# Shaping a nanobody against a Caulobacter DUF1801 protein

Our target is a DUF1801 domain-containing protein from Caulobacter: MVQSRAANVDDFMQEVAPERRPALDQLRTLCLRAFGPESECMAFGMPAYGPPKLPWIAFNSQKQHIAFYVGQTAMEAFSARLADIDHGKGCVRWRRPDKMDFDLIADMLEHVRLRTKQDPA

Our starting binder is a 117-residue nanobody: QVQLVESGGGLVQSGDSLRLSCTASGRLSNLAFIGWYRQAPGKRRELVADISRRGNTEYADSVKGRFTISRDNTKDTVYLQMNSLKPEDTAVYYCNAVSIRGAGFYWGKGTQVTVSS

Predicted complex (target, then binder):
């Protein structure tokens, strides 16, 4: 996985391929609204939201797919809705930006936001 | 593309109640989050209350127990019920939303709330 050397998310977005940029902009907008601009940082070479050493959320544009990292607890909570979607232990993947399920993404972000309020730190 | 129109602001006395409305030009179901920010003179715009499309709410600590956000999907309108108003609540109140159907923040023009002592 190629990690970005961008200093901030604005610069990272300039590195994203034009065909993926609208979808990543949409993902970024949702993340900023859910967690606030103070939560946004670059961590592990990608846009992240939360504490820099242990972000709640991250996303990246990788060679073969867009990756959305929400952590194992959220992946388990949404396991039924993830059944037909490419996913790993802590992330969801989409090869094509037009196939990204933003209804699911919004619900997962809400789930993570609620957990950060109930279980801060 | 989405327009937000606020109403319900005004001048009230300390201890009074006021209800703000924010009507969206599109369906509320297409908005992931919609809520209220406020900005007092010389201060940063701050989140007051927020409601997700699933109905989960968040409030600033300064308004918890006094303010209630709610939504009516049939009228594409979000309400902020403001009880026990204080002079410190004086600000321009802005409706804000984000869509699940595209990037971008949508802001209303704002409505003034002034609370006299």
């Amino acid at each position: 996985m190629v990690q970005s050397r961008a200093a901030n998310v604005d610069d990272f977005m300039q590195e994203v391929a034009p065909e993926r940029r609208p979808a990543l902009d949409q993902l970024r907008t949702l993340c900023l609204r859910a967690f606030g601009p103070e939560s946004e940082c670059m961590a592990f070479g990608m846009p992240a939201y939360g504490p820099p050493k242990l972000p709640w959320i991250a996303f990246n544009s990788q060679k073969q797919h867009i990756a959305f990292y929400v952590g194992q607890t959220a992946m388990e909570a949404f396991s039924a809705r993830l059944a037909d979607i490419d996913h790993g232990k802590g992330c969801v993947r989409w090869r094509r930006p037009d196939k990204m399920d933003f209804d699911l993404i919004a619900d997962m972000l809400e789930h993570v936001r609620l957990r950060t309020k109930q279980d801060p730190a | 593309q989405v327009q937000l129109v606020e109403s319900g602001g005004g001048l009230v006395q300390s201890g009074d109640s006021l209800r703000l409305s924010c009507t969206a030009s599109g369906r509320l179901s297409n908005l992931a989050f919609i809520g209220w920010y406020r900005q007092a003179p010389g201060k940063r715009r701050e989140l007051v209350a927020d409601i997700s499309r699933r109905g989960n709410t968040e409030y600033a600590d300064s308004v918890k127990g006094r303010f209630t956000i709610s939504r009516d999907n049939t009228k594409d309108t979000v309400y902020l019920q403001m009880n026990s108003l204080k002079p410190e609540d004086t600000a321009v109140y802005y409706c804000n939303a984000v869509s699940i159907r595209g990037a971008g923040f949508y802001w209303g023009k704002g409505t003034q709330v002034t609370v006299s002592s």

The site is helical. One stretch of the target supplies Q26, T29, R33 and A34, and another supplies the acidic D103, D107 and E110, followed by R113, L114 and K117. Numbering runs sequentially along each chain, with no antibody scheme.

All structures here are computed, so take every binding effect as a prediction. We compare each design with the best so far, which we call the reference. Swaps are always in the binder.

## 1. F33->G

As far as predicted binding goes, F33->G is severely detrimental. In the reference, this CDR1 ring rests against the target's R33, A34 and R113. Glycine has no side chain to offer, and the model cannot place the binder reliably. The lost packing is the likely cause.

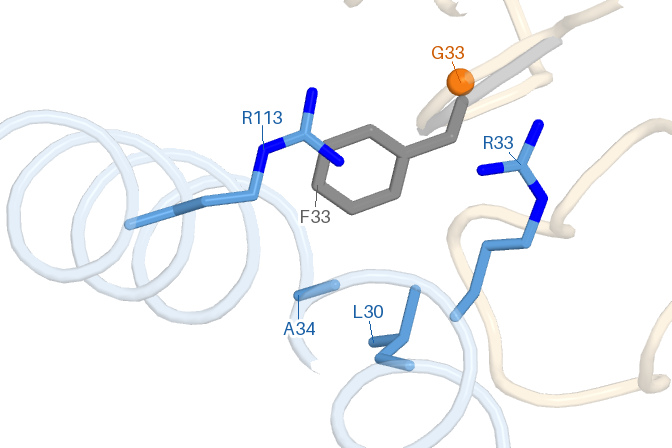
F33->G beside target R33, A34 and R113, with the old side chain gray, the new one orange and target residues blue. The close-ups each come from a single predicted structure, whose polar contacts are dashed; only those that persist from model to model count as bonds in the text.

## 2. R53->T, N96->H, V98->A, F105->G

A note on R53->T, N96->H, V98->A and F105->G: predicted binding goes far down. Binder R53, in CDR2, forms salt bridges with target D103 and D107. In CDR3, N96 hydrogen-bonds to target R33, while V98 and F105 cover target T29 and R33. We remove charge and nonpolar bulk together, and no dependable complex emerges. We can't apportion the blame.

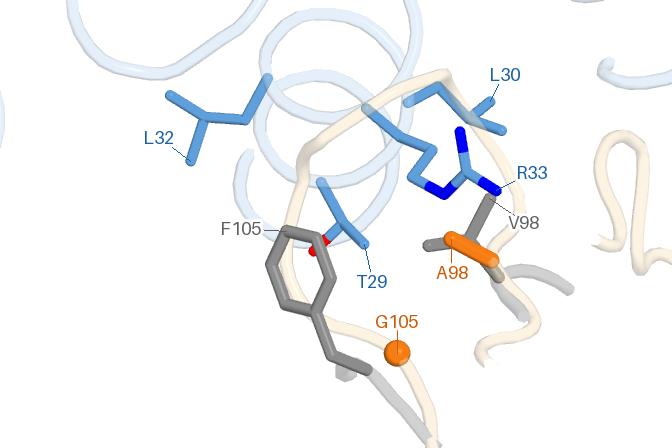
F105->G and V98->A near target T29, L30, L32 and R33.

## 3. N96->L, R101->N

Consider N96->L with R101->N, both in CDR3. Relative to the reference, computed affinity is sharply lowered. Leucine cannot keep the side-chain hydrogen bond to target R33, and neutral asparagine cannot keep the salt bridge to target D103. The binder's position becomes uncertain, and either loss could be responsible.

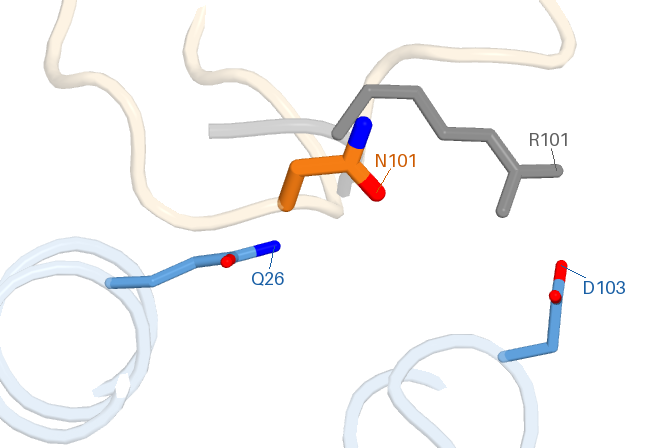
R101->N near target Q26 and D103.

## 4. D50->N, R54->Y, N56->D, V98->F

With D50->N, R54->Y, N56->D and V98->F, the binder is expected to bind far less avidly. In CDR2, D50 pairs with target R33 and R113, R54 with target D107, and N56 hydrogen-bonds to target E110. The swaps neutralize the first two, put an acid where it could repel E110, and enlarge position 98. Any of these might explain why no convincing complex forms.

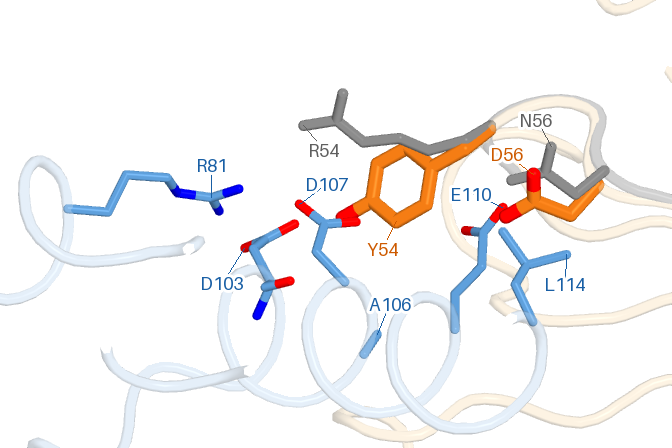
R54->Y and N56->D near target D107, E110 and L114.

## 5. S52->N, R53->S, R54->K, G102->P

In the model, S52->N, R53->S, R54->K and G102->P render the binder much less sticky toward the target. Binder S52 hydrogen-bonds to target E110, and the neighboring arginines face the target's aspartates. Lysine keeps a positive charge, but serine gives one up. Proline stiffens CDR3 where it grazes target Q26. With no trustworthy placement, we can't separate these effects.

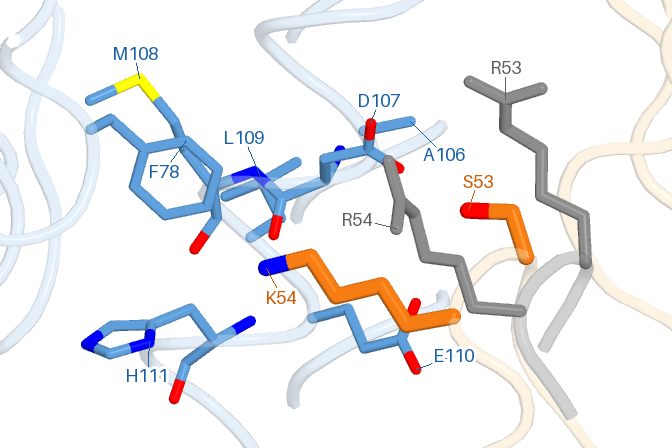
R54->K and R53->S near target A106, D107 and E110.

## 6. E58->L

As far as predicted binding goes, E58->L is beneficial. This CDR2 glutamate makes salt bridges with target R113 and K117, and leucine packs against those same residues instead. Why might that help? Arginine and lysine have long hydrocarbon stems that a nonpolar side chain can cover, while exposed salt bridges often gain little in competition with water. This design becomes the reference.

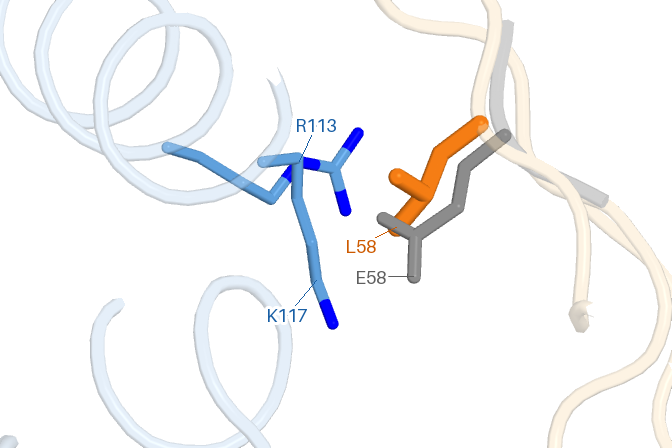
E58->L beside target R113 and K117.

## 7. S99->D

A note on S99->D: computed binding drops steeply. This CDR3 serine only brushes target Q26 and L30. With aspartate, the backbone hydrogen-bonds to Q26 and binder V98 gains packing on L30, while binder A103 loses its packing on Q26. Those contacts don't explain so large a fall. The added negative charge may be unwelcome, but that is a guess.

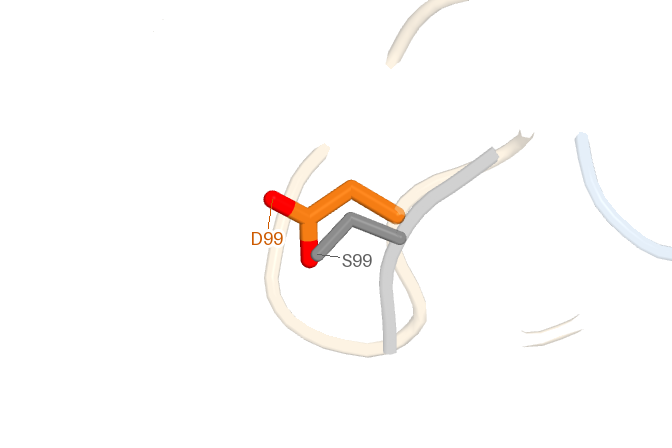
S99->D, with no target residue close enough to draw.

## 8. I34->E, G35->Q, N96->Q, R101->Q

Consider I34->E, G35->Q, N96->Q and R101->Q. Predicted affinity is greatly lowered, and the binder has no well-defined position. Its CDR1 residues I34 and G35 scarcely meet target R33, and in this reference R101 only skims target Q26 and D103. Binder N96 does hydrogen-bond to R33, and a longer amide could spoil that geometry. Large polar groups at 34 and 35 might also disturb the nanobody's fold.

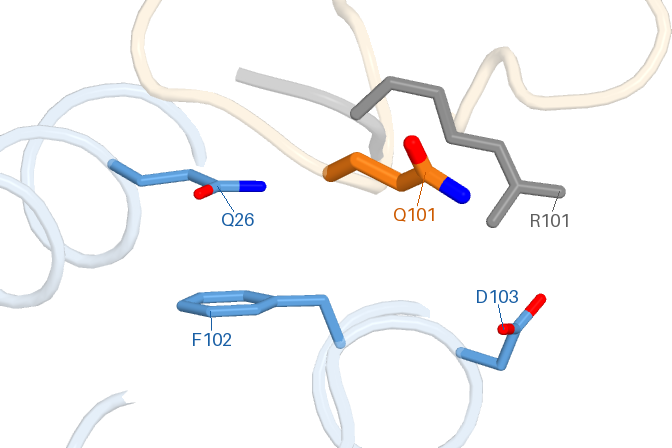
R101->Q near target Q26, F102 and D103.

## 9. F105->W

With F105->W, the binder is expected to bind about as avidly as before. Both rings lie against target T29, L32 and R33, and binder A103 picks up a backbone hydrogen bond to T29. There seems to be room for the larger aromatic, without a clear reward. We keep the reference.

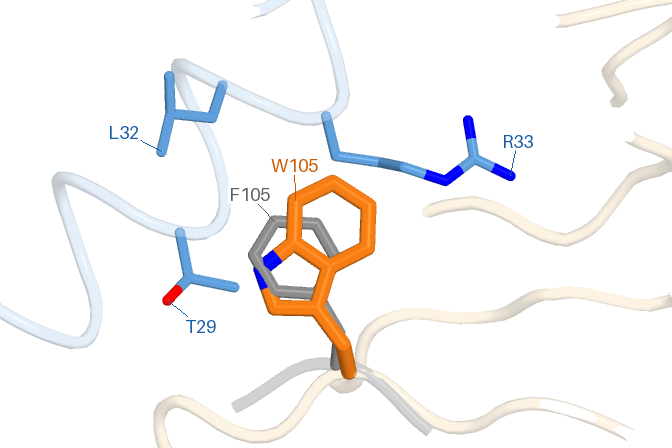
F105->W beside target T29, L32 and R33.

## 10. S99->R, A103->P

In the model, S99->R and A103->P render the binder stickier. Binder P103 keeps alanine's packing on target D25, though not on Q26. The backbones of binder R99 and G102 now hydrogen-bond to Q26, and binder R53 gains a bond to the backbone of target D103.

Aspartate at 99 also bonded to Q26, so that bond alone is an unlikely explanation. Proline may steady the loop, or positive charge may suit the target's acids. We carry both swaps forward.

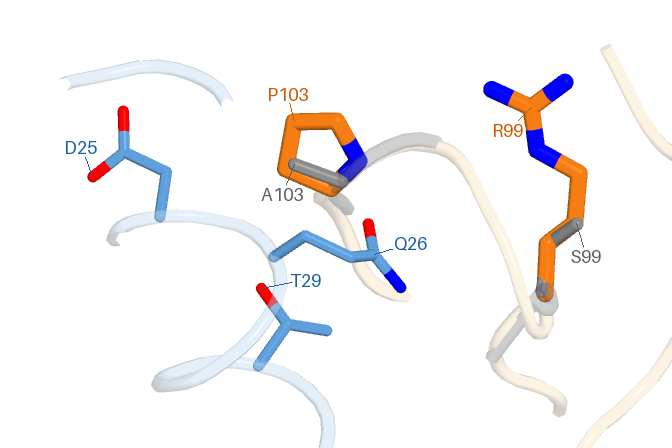
A103->P and S99->R near target D25, Q26 and T29.

## 11. D50->Y

As far as predicted binding goes, D50->Y is highly detrimental. The aspartate bridges to target R33 and R113, and with tyrosine the model settles on no reliable arrangement. Lost charge, added bulk or both could be the cause. Compare binder position 58: giving up an acid near R113 helps there, so we have to judge each salt bridge in its own setting.

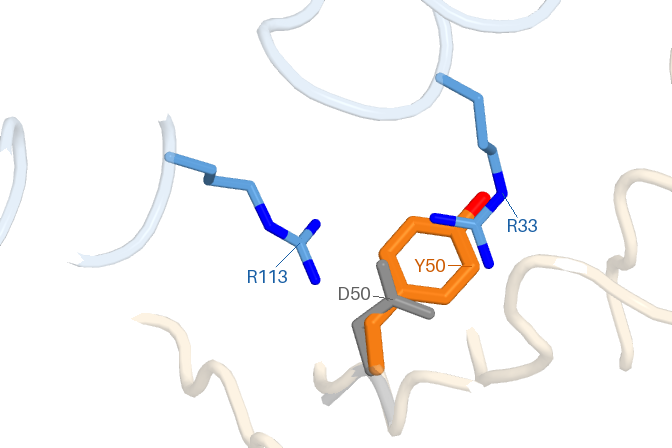
D50->Y beside target R33 and R113.

## 12. F33->N

A note on F33->N: expected binding goes down heavily. Asparagine is small and polar, a poor substitute for a ring lying across target R33, A34 and R113. As with glycine, the placement is unreliable. Both results suggest that this position needs a broad packing surface.

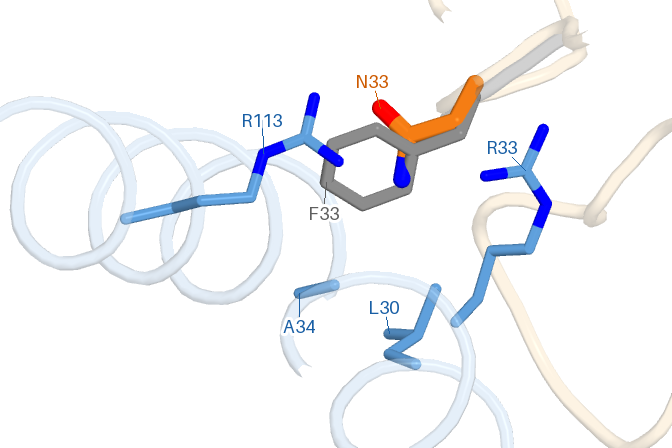
F33->N near target R33, A34 and R113.

## 13. S52->H, L58->S

Consider S52->H with L58->S. Modeled affinity is lowered a great deal. Histidine still touches target E110 but lacks serine's hydrogen bond. At 58, packing on target R113 and K117 gives way to a hydrogen bond with R113. Binder D50 also loses its salt bridge to R113, and binder R53 its packing and backbone bond with target D103. The disturbance seems to spread along CDR2, though we can't tell which swap drives it.

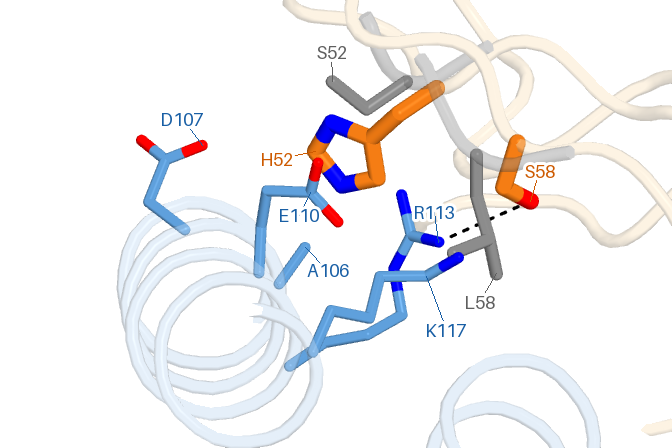
S52->H and L58->S near target E110, R113 and K117.

## 14. N56->K, P103->H

With N56->K and P103->H, the binder is predicted to bind much less avidly, and its position is left unresolved. Binder N56 hydrogen-bonds to target E110 and packs on L114, while binder P103 rests on target D25. Lysine might seem a natural partner for E110, but it is long, and target R113 is nearby. Losing proline could also loosen CDR3.

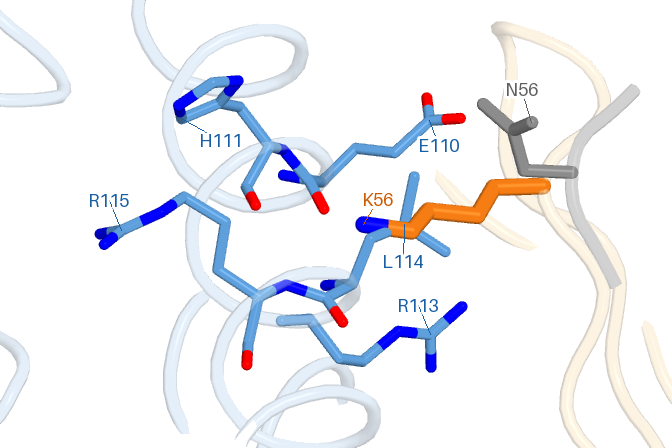
N56->K near target E110, R113 and L114.

## 15. R54->Y, N96->T

In the model, R54->Y and N96->T render the binder far less sticky, with no credible complex. Tyrosine removes a like-charge encounter with target R81, but also the salt bridge to target D107. Threonine may be too short to hydrogen-bond to target R33. Every design that alters binder N96 has fared badly, though always with other swaps present.

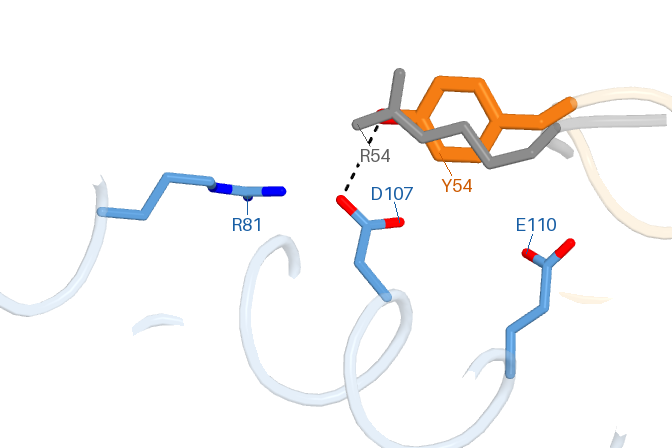
R54->Y near target R81, D107 and E110.

## 16. D50->Q, I100->L, R101->Y, F105->M

As far as predicted binding goes, the combination of D50->Q, I100->L, R101->Y and F105->M is very detrimental. It removes the charges that pair binder D50 with target R33 and R113, and binder R101 with target D103. It also reshapes I100, which packs on target F102 and D103, and takes away the ring over target T29 and R33. The model finds no secure fit. Losing D50 is a plausible contributor, given design 11.

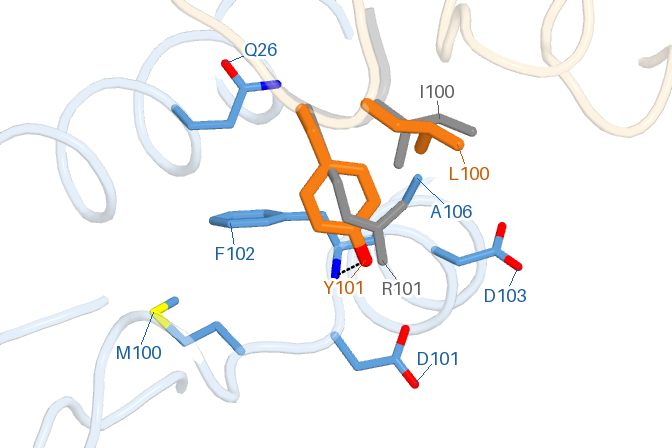
I100->L and R101->Y near target Q26, F102 and D103.

## 17. F33->Y, R53->H, R101->H, F105->W

A note on F33->Y, R53->H, R101->H and F105->W: predicted binding goes up. Tyrosine preserves the ring's packing and adds a hydrogen bond to target E110. Binder H53 gives up arginine's salt bridges and its proximity to the like-charged target R81, instead packing on target A106 and hydrogen-bonding to D107. Binder H101 trades its salt bridge with target D103 for a hydrogen bond, and W105 extends to target L32.

Elsewhere, binder D50 and I100 gain packing, while N56 loses some on target E110. Tryptophan alone was about neutral earlier, but we can't credit any single swap. We keep all four.

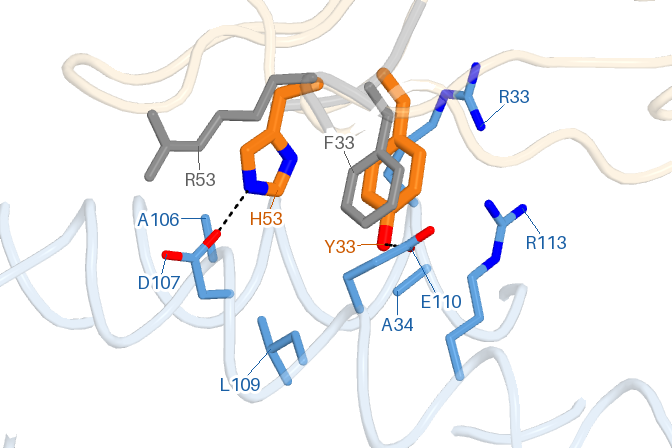
F33->Y and R53->H near target R33, A106, D107, E110 and R113.

## What this target wants

Design 17 is our best overall, with a confidently modeled interface and far better predicted binding than the start. It carries F33->Y, R53->H, E58->L, S99->R, R101->H, A103->P and F105->W.

Here is its sequence: QVQLVESGGGLVQSGDSLRLSCTASGRLSNLAYIGWYRQAPGKRRELVADISHRGNTLYADSVKGRFTISRDNTKDTVYLQMNSLKPEDTAVYYCNAVRIHGPGWYWGKGTQVTVSS

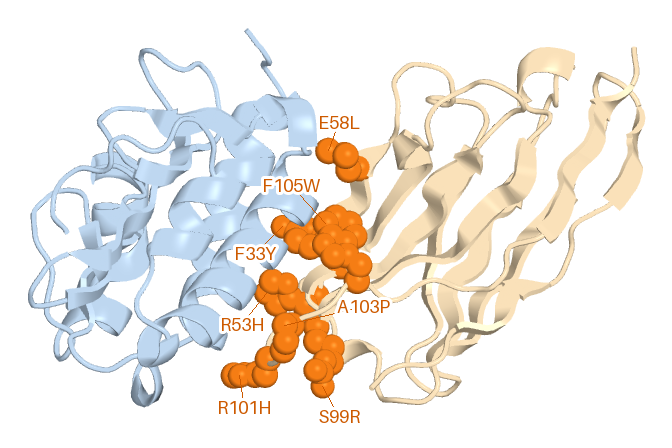
The final complex, with the target pale blue, the binder pale orange and the changed side chains as orange spheres.

The predictions favor surrounding the target's R33 and R113 with packing and a well-placed acid. The clearest evidence, from single swaps, supports an aromatic at binder position 33, aspartate at 50, and leucine over glutamate at 58. Either phenylalanine or tryptophan serves at 105. Binder V98 and N96 complete the setting around target R33, although neither is tested alone.

Along the target's acidic stretch, the models favor hydrogen-bond donors: binder Y33, S52 and N56 for E110, H53 for D107, and H101 for D103. Salt bridges from 53 and 101 appear dispensable. Binder residues 99, 100 and 102 hold target Q26 through their backbones, in a loop that does well with arginine at 99 and proline at 103 together.

The predictions argue against shrinking the ring at binder position 33, replacing D50, or putting aspartate at 99. More tentatively, they favor leaving the small polar side chains at 52, 56 and 96 as they are.